# Recognising the charged helical face of a YlbF family regulator

A helical surface rich in glutamate and lysine is a demanding partner. Its charges are well solvated, opposite signs lie close together, and a binder must compensate for the water it displaces. Here an antibody Fv faces such a site on a YlbF family regulator from a candidate division WWE3 bacterium. All structures and effects on binding are computed, not measured, and reflect how a structure prediction model judges the interface.

Target sequence: MTASLTAKQIKEKIQSYQAELEELTQKYNELVKKGGGGRVIHEDAASEYKFFKRKVLEGRIKLTEEIIDEYQNLLEN

Starting Fv: VH: EVQLVESGGGLVQPGGSLRLSCAASGFPVDKYGMHWVRQAPGKGLEWVAGISEGGDETYYADSVKGRFTISADTSKNTAYLQMNSLRAEDTAVYYCARNYTQALNVLAYWGQGTLVTVSS VL: DIQMTQSPSSLSASVGDRVTITCRASQDIEDKLAWYQQKPGKAPKLLISWADSLQSGVPSRFSGSGSGTDFTLTISSLQPEDFATYYCQQYKSHPLTFGQGTKVEIK

This is the structural model for those sequences.
Amino acid sequence: MTASLTAKQIKEKIQSYQAELEELTQKYNELVKKGGGGRVIHEDAASEYKFFKRKVLEGRIKLTEEIIDEYQNLLEN
Amino acid sequence: EVQLVESGGGLVQPGGSLRLSCAASGFPVDKYGMHWVRQAPGKGLEWVAGISEGGDETYYADSVKGRFTISADTSKNTAYLQMNSLRAEDTAVYYCARNYTQALNVLAYWGQGTLVTVSS
Amino acid sequence: DIQMTQSPSSLSASVGDRVTITCRASQDIEDKLAWYQQKPGKAPKLLISWADSLQSGVPSRFSGSGSGTDFTLTISSLQPEDFATYYCQQYKSHPLTFGQGTKVEIK
Repeated sequence: MTASLTAKQIKEKIQSYQAELEELTQKYNELVKKGGGGRVIHEDAASEYKFFKRKVLEGRIKLTEEIIDEYQNLLEN
Repeated sequence: EVQLVESGGGLVQPGGSLRLSCAASGFPVDKYGMHWVRQAPGKGLEWVAGISEGGDETYYADSVKGRFTISADTSKNTAYLQMNSLRAEDTAVYYCARNYTQALNVLAYWGQGTLVTVSS
Repeated sequence: DIQMTQSPSSLSASVGDRVTITCRASQDIEDKLAWYQQKPGKAPKLLISWADSLQSGVPSRFSGSGSGTDFTLTISSLQPEDFATYYCQQYKSHPLTFGQGTKVEIK
């Protein structure tokens, strides 16, 4: 199915995922700016939640970057 | 197309000052973290300074704290490195670099570098 | 500060060889590790982010692995254009730090 996508359709997918990446990155920056990116040694629930949320955002960012990269490769090939 | 062009390098005496410029195109300079990385002749890479998206936070390597200042000017879409109290060990090619994404300090875009020589 | 130690400092290899470069962090950096390639007189080029995510346009013979403190860059079949110096860099925390580099030379 991906082999049937037009260049226009591929560019539209890239643009959509780039918009999502910007939104995820903004959420990540706000979390880190509030101290959510630091190493946590104690185990209170709020600190664990912020660490978990940061890891979820990182995973989503990584996946979105990989998807964009795959679509960009389709345009070049 | 993202491009970074460094300028302002040259020969300077110990104790002198120099300002490096990094002209950015293809993106607004205040939307991404910007960094300076240097490489002394025949040596490895050393991160020197960084400025966060929006300019809220600046960070420095211990070797340059108190002597160097990173800044950005959105009206000129340019990042700067003000270098004061220069020493011989500051001799290096200075690269400007931009984060890959707004949050991550992975340096995906690099300029060509500008040479700073600190010598009597 | 997080110290990054690369091994080896240099190596000689032939075209077609499998090359492995290691990078060790002085403390846990999760998967926040990047690999760069630098050729003489040029700026570094990003190869890998997130320890294992290959950047667009980078040949599939490059791969990365590891998490925590121990990381590797592998070139499965070395090509003439791969002779360069390779750097790891952690981005878990400031200051950002690079390994000392690994020079890959033709045998």

Binder residues carry the prefix H: (heavy chain) or L: (light chain), and target residues carry none. Numbering is sequential along each chain and follows no antibody scheme. Each variant is made from, and compared with, the working design, meaning the best so far.

## 1. H:L104F

H:L104 in CDR-H3 becomes phenylalanine. The leucine's contacts are unknown, since the starting Fv cannot be placed reliably on the target. The substitution is predicted to improve binding greatly and enters the working design. The ring rests against Y28 and I61, and its broader surface probably fits this nonpolar patch better than leucine does.

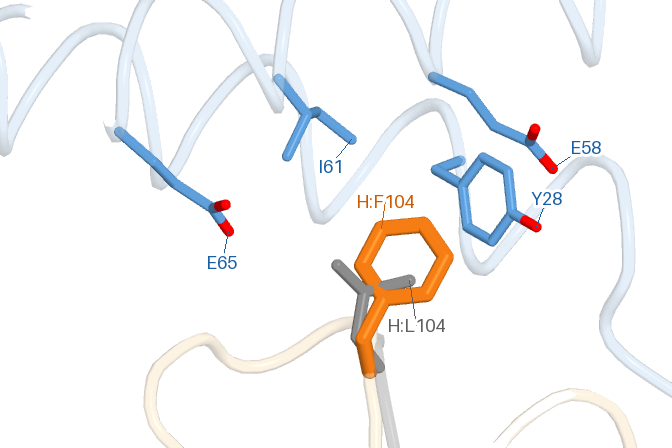
H:L104F is shown with the old side chain gray, the new one orange, and target Y28, E58, I61 and E65 blue. Each close-up shows one of several predicted models, with close polar atoms joined by dashes; some don't hold up in repeat predictions, and the text doesn't count them.

## 2. L:S53D + L:S56T

In CDR-L2, L:S53 hydrogen-bonds to E66, while L:S56 lies against D69 and N73 and hydrogen-bonds to the latter. Replacing both is predicted to impair binding severely. No reliable pose remains. Aspartate may repel E66 and threonine may crowd its neighbours, but this variant cannot separate the two effects.

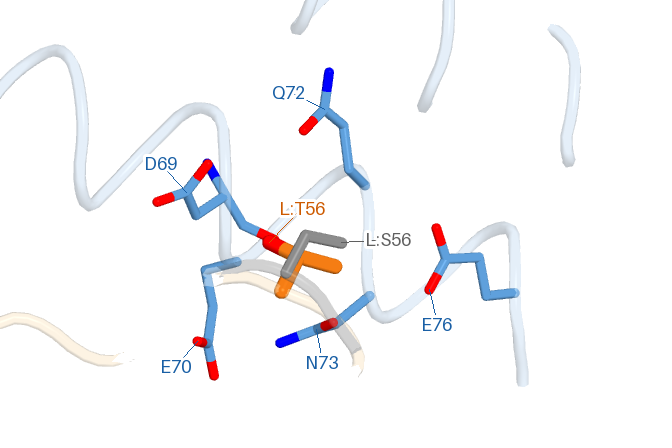
L:S56T is overlaid on the earlier pose near target D69, Q72 and N73.

## 3. L:S56I

Isoleucine replaces the serine beside D69 and N73, with no other change. This is predicted to impair binding greatly, and the Fv's placement becomes uncertain. The position seems to suit a small polar residue better than a branched hydrocarbon with no hydroxyl.

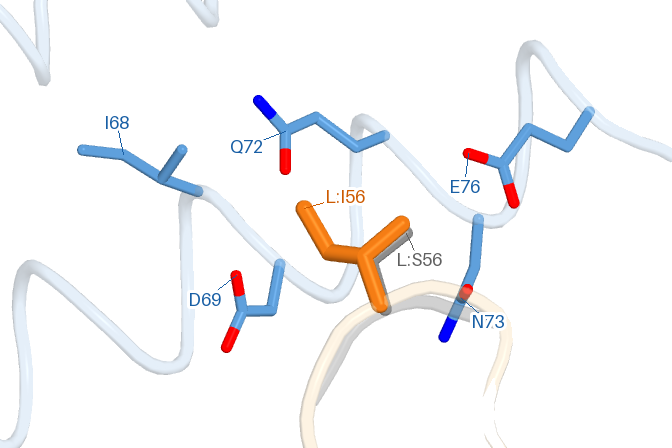
L:S56I is overlaid on the earlier pose near target D69, Q72 and N73.

## 4. L:E30A

L:E30 in CDR-L1 forms salt bridges with R54 and K55, but also sits near the like charge of E58. Trimming it to alanine is predicted to impair binding sharply. The complex is no longer well defined, suggesting that the attractions outweigh the repulsion.

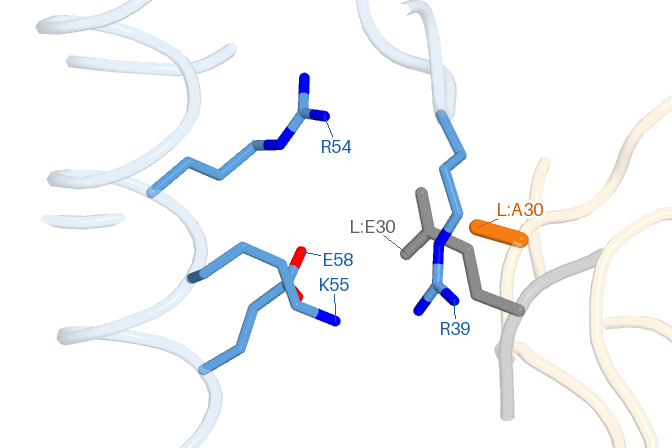
L:E30A appears with target R39, R54, K55 and E58.

## 5. L:E30H + L:S53Y

Histidine replaces the glutamate bridging R54 and K55, and tyrosine replaces the serine bonded to E66. Together they are predicted to impair binding severely, leaving no dependable pose. Histidine cannot supply a negative charge and tyrosine may be too bulky, so either could be responsible.

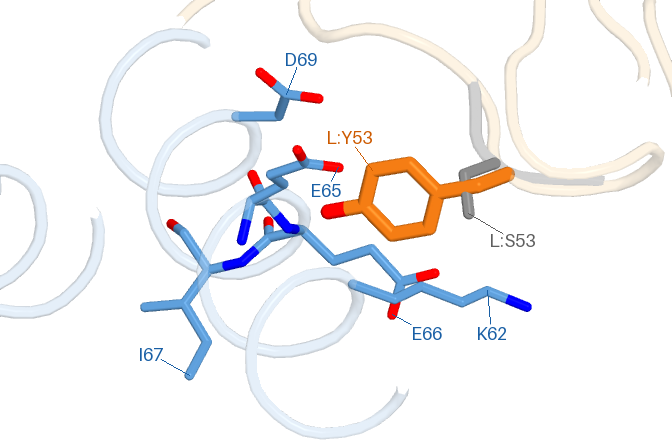
L:S53Y is overlaid on the earlier pose near target K62, E65, E66 and D69.

## 6. H:E53Q + H:E57W

Two CDR-H2 acids are replaced: H:E53, which grazes N29, and H:E57, which has no lasting partner. The pair is predicted to impair binding. Glutamine only brushes T25 and N29, and tryptophan finds no stable contact. The pose shifts, bringing H:F104 against E58 and taking H:T101 off L21. That rearrangement may be the cost, though it cannot be assigned to either substitution.

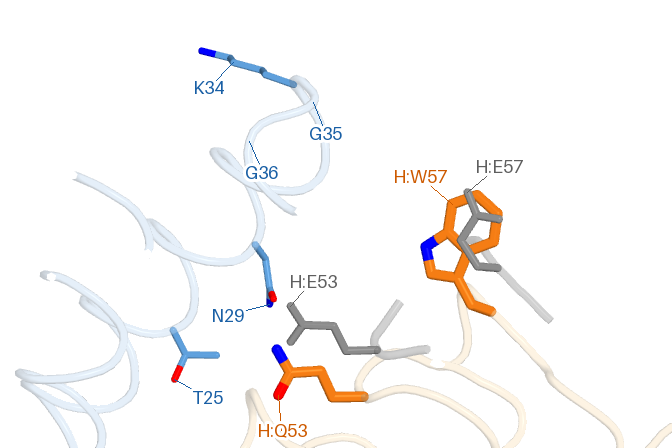
H:E53Q + H:E57W appear with target T25, N29 and K34.

## 7. H:Y100R + L:D31N

H:Y100 in CDR-H3 leans on E65, and L:D31 in CDR-L1 sits near the like-charged E58. Their replacement by arginine and asparagine is predicted to improve binding, and both are carried forward. H:R100 forms a salt bridge with E65, the neutral L:N31 skims K55 and E58, and H:Q102 moves from T25 to E22. Added attraction and relieved repulsion plausibly both contribute.

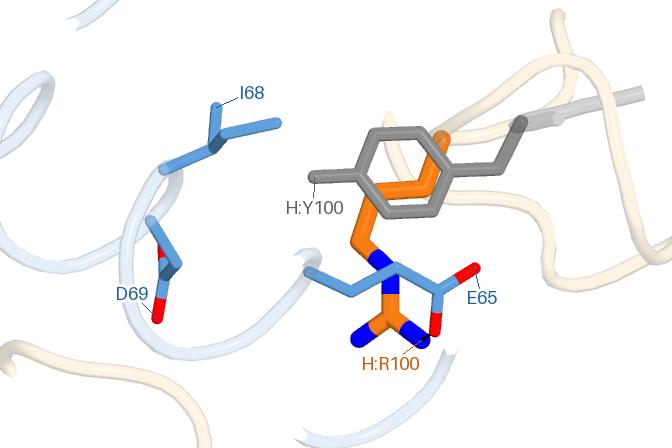
H:Y100R appears with target E65, I68 and D69.

## 8. H:Y32Q + L:D52Y

H:Y32 in CDR-H1 only just reaches Q18, whereas L:D52 in CDR-L2 has a salt bridge with K62. Changing them to glutamine and tyrosine is predicted to impair binding greatly. No convincing complex emerges. Loss of the K62 pairing is a likely factor, though the heavy-chain substitution may share the blame.

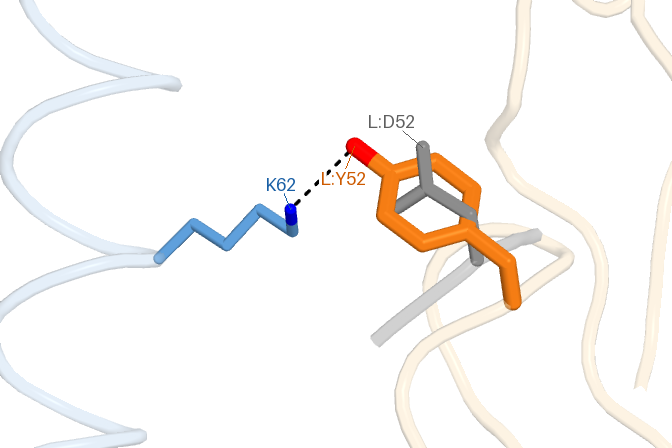
L:D52Y appears with target K62.

## 9. H:R100N + L:W50E

Both old residues engage E65, H:R100 through a salt bridge and L:W50 of CDR-L2 through a hydrogen bond. The tryptophan also lies across E58 and K62. This variant is predicted to impair binding severely. The Fv adopts a different pose in which neither new residue holds a contact, perhaps because E65 loses both partners while an acid is introduced nearby.

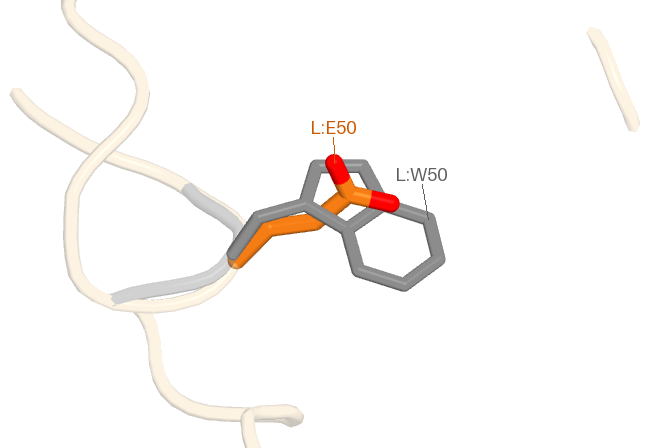
L:W50E is shown with the old binder overlaid on the new pose and no target residue within drawing range.

## 10. L:S53D

The serine that hydrogen-bonds to E66 now becomes aspartate on its own. This alone is predicted to impair binding greatly. L:D53 presses against K62 and E66, and H:Q102 loses E22. Repulsion from E66, in place of a hydrogen bond, appears to outweigh any benefit from the nearby lysine.

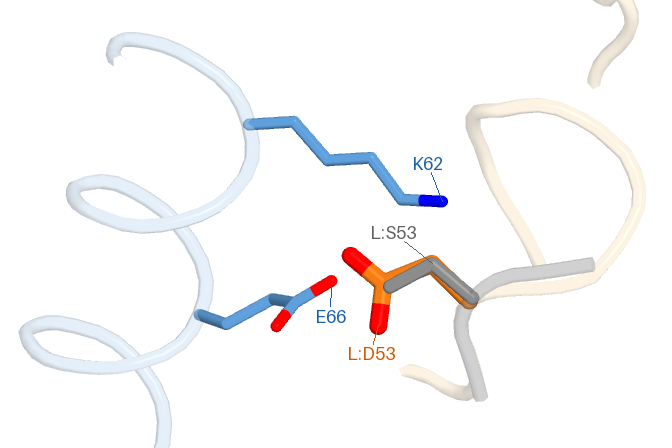
L:S53D appears with target K62 and E66.

## 11. H:Y109W + L:D52S

Tryptophan replaces H:Y109, which grazes Q72 from CDR-H3, and serine replaces the aspartate paired with K62. The combination is predicted to impair binding. H:W109 makes only glancing contact with Q72 and E76, and L:S52 has no regular partner. The missing salt bridge is the likelier cause, although it is not tested alone.

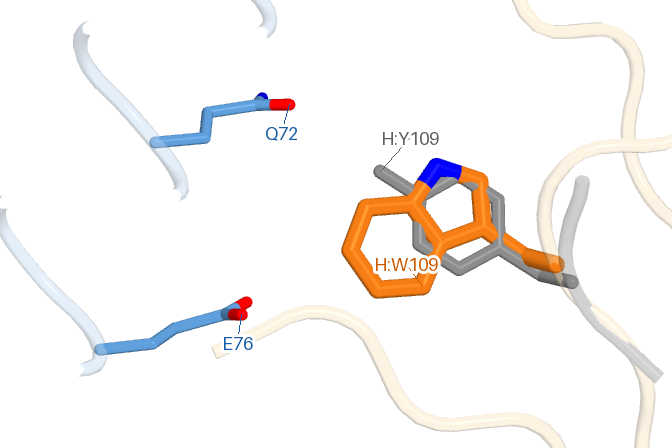
H:Y109W appears with target Q72 and E76.

## 12. L:E30L

Leucine, similar in bulk but uncharged, replaces the glutamate paired with R54 and K55. It is predicted to impair binding sharply, and the Fv has no settled position. Filling the space evidently does not make up for the carboxylate.

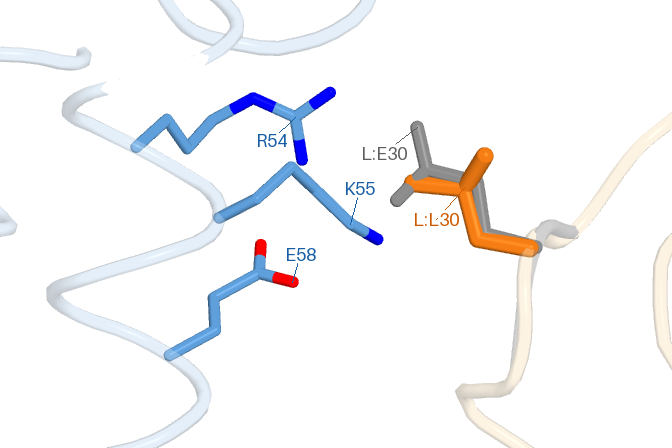
L:E30L is overlaid on the earlier pose near target R54, K55 and E58.

## 13. H:Y109L

The tyrosine brushing Q72 becomes leucine. Predicted binding is essentially unchanged, and the working design keeps tyrosine. Leucine makes no persistent contact. Elsewhere, H:E53 bonds to N29, H:A103 meets Y28 and L:D52 nears the like-charged E66. Meanwhile H:Q102 leaves E22, and hydrogen bonds are lost from H:T101 to E65 and from the L:S56 backbone to D69. These shifts may roughly cancel.

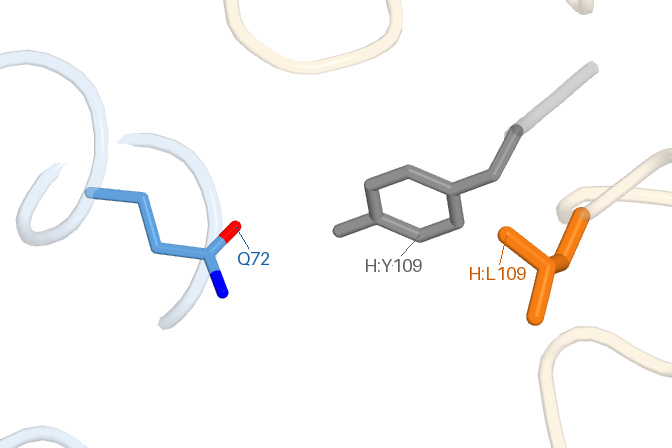
H:Y109L appears with target Q72.

## 14. H:R100H

Histidine takes the place of the arginine salt-bridged to E65. The exchange is predicted to impair binding greatly, and no trustworthy pose is found. Shorter and mostly neutral, histidine probably cannot maintain the bridge. That may not be the whole explanation, since an earlier design held a pose with tyrosine here.

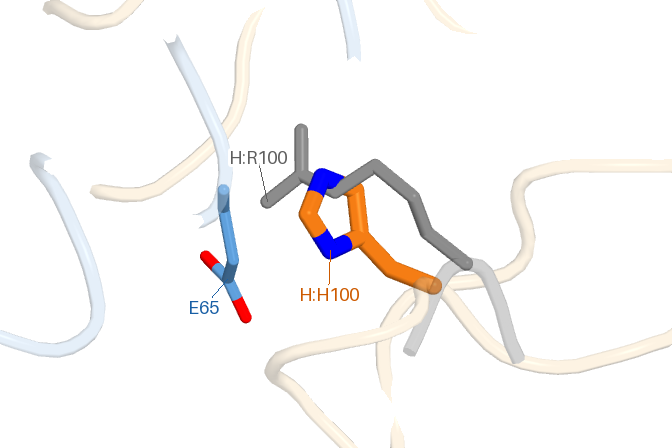
H:R100H is overlaid on the earlier pose near target E65.

## 15. H:T101N

H:T101 in CDR-H3 touches L21 and E65 and hydrogen-bonds to the latter. Asparagine here is predicted to improve binding and joins the working design. It keeps the L21 contact and the E65 bond while also reaching T25. H:R100 settles against E65 and bonds to its backbone, and H:D56 gains a salt bridge with K33, although H:Q102 loses E22 and L:S56 loses N73. The longer amide may let the loop seat more favourably.

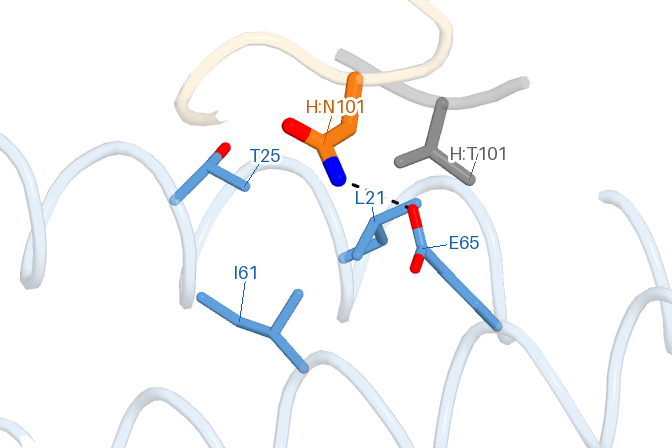
H:T101N appears with target L21, T25, I61 and E65.

## 16. H:N99D

H:N99 in CDR-H3, which has no consistent target contact, becomes aspartate. Binding is predicted to stay about the same, and the substitution is not kept. Aspartate likewise finds no partner. The bridge between H:D56 and K33 disappears, suggesting that it contributes little.

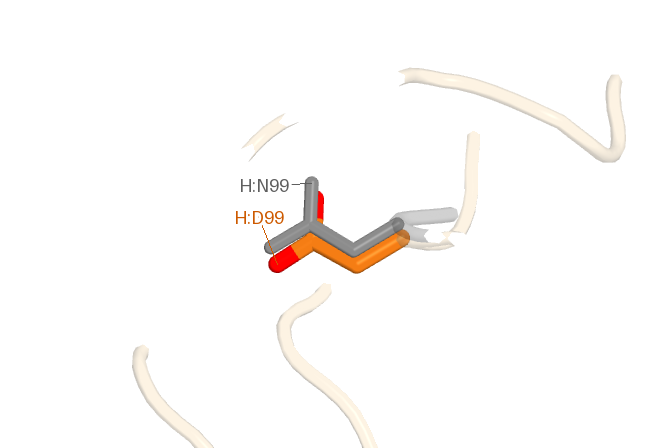
H:N99D is shown with no target residue within drawing range.

## 17. L:L54M

Methionine replaces L:L54, a CDR-L2 residue that just reaches D69. Predicted binding hardly changes, so leucine stays. Methionine makes the same faint contact, probably too marginal for the difference in shape to matter.

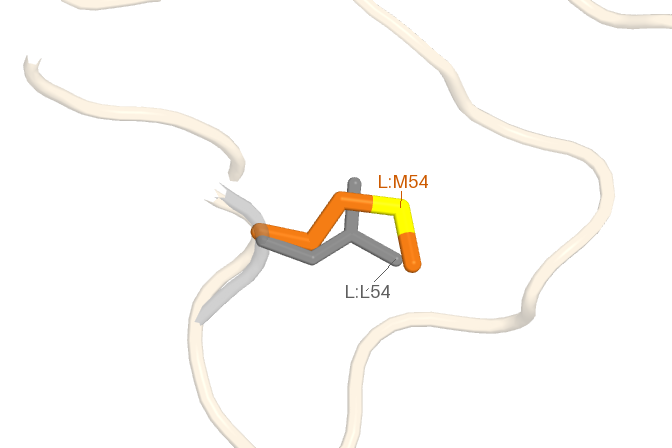
L:L54M is shown with no target residue within drawing range.

## 18. L:E30W

Tryptophan replaces the glutamate that bridges R54 and K55. This is predicted to impair binding severely, and glutamate is retained. The indole lies against F51 and R54, but that contact apparently cannot repay the lost salt bridges.

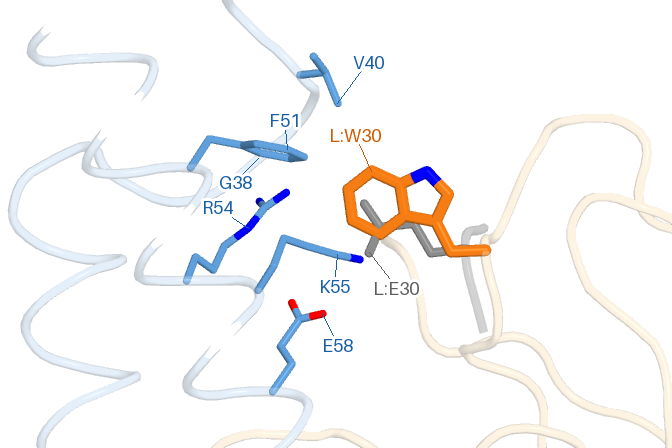
L:E30W appears with target F51, R54, K55 and E58.

## The resulting design

The best design is variant 15, which carries H:Y100R + H:T101N + H:L104F + L:D31N. Together these are predicted to improve binding greatly over the start, and the interface is modelled with confidence.

Final Fv: VH: EVQLVESGGGLVQPGGSLRLSCAASGFPVDKYGMHWVRQAPGKGLEWVAGISEGGDETYYADSVKGRFTISADTSKNTAYLQMNSLRAEDTAVYYCARNRNQAFNVLAYWGQGTLVTVSS VL: DIQMTQSPSSLSASVGDRVTITCRASQDIENKLAWYQQKPGKAPKLLISWADSLQSGVPSRFSGSGSGTDFTLTISSLQPEDFATYYCQQYKSHPLTFGQGTKVEIK

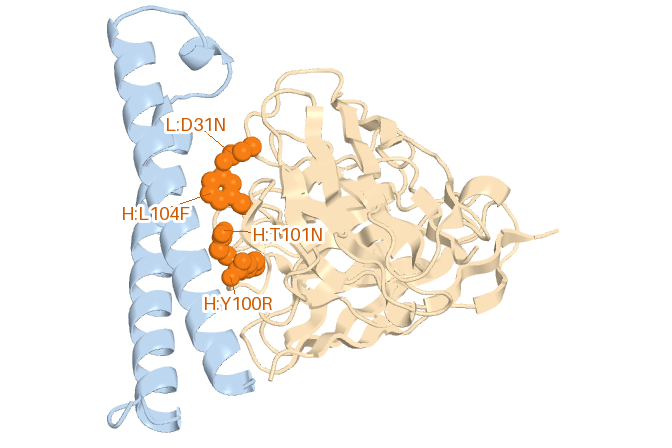
The whole complex shows the target in pale blue and the binder in pale orange, with side chains that differ from the start as orange spheres.

## What this target asks of a binder

In CDR-H3, the predictions favour an aromatic anchor beside polar partners for E65. Phenylalanine at H:104 covers Y28 and I61, arginine at H:100 pairs with E65 and D69, and asparagine at H:101 bonds to E65 while touching L21 and T25.

In the light chain, they favour matching each local charge. Glutamate at L:30 faces R54 and K55, and alanine, leucine and tryptophan all fare far worse. Small serines suit L:53, beside E66, and L:56, beside D69 and Q72. Tryptophan at L:50, aspartate at L:52 opposite K62 and a neutral amide at L:31 near E58 also appear favourable, though the evidence comes only from paired substitutions.

H:99, H:109 and L:54 tolerate the single substitutions tried, without predicted gain. The changes to avoid, on these predictions, are removing the charge at L:30 or H:100, placing an acid at L:53, and putting a bulky hydrophobic side chain at L:56.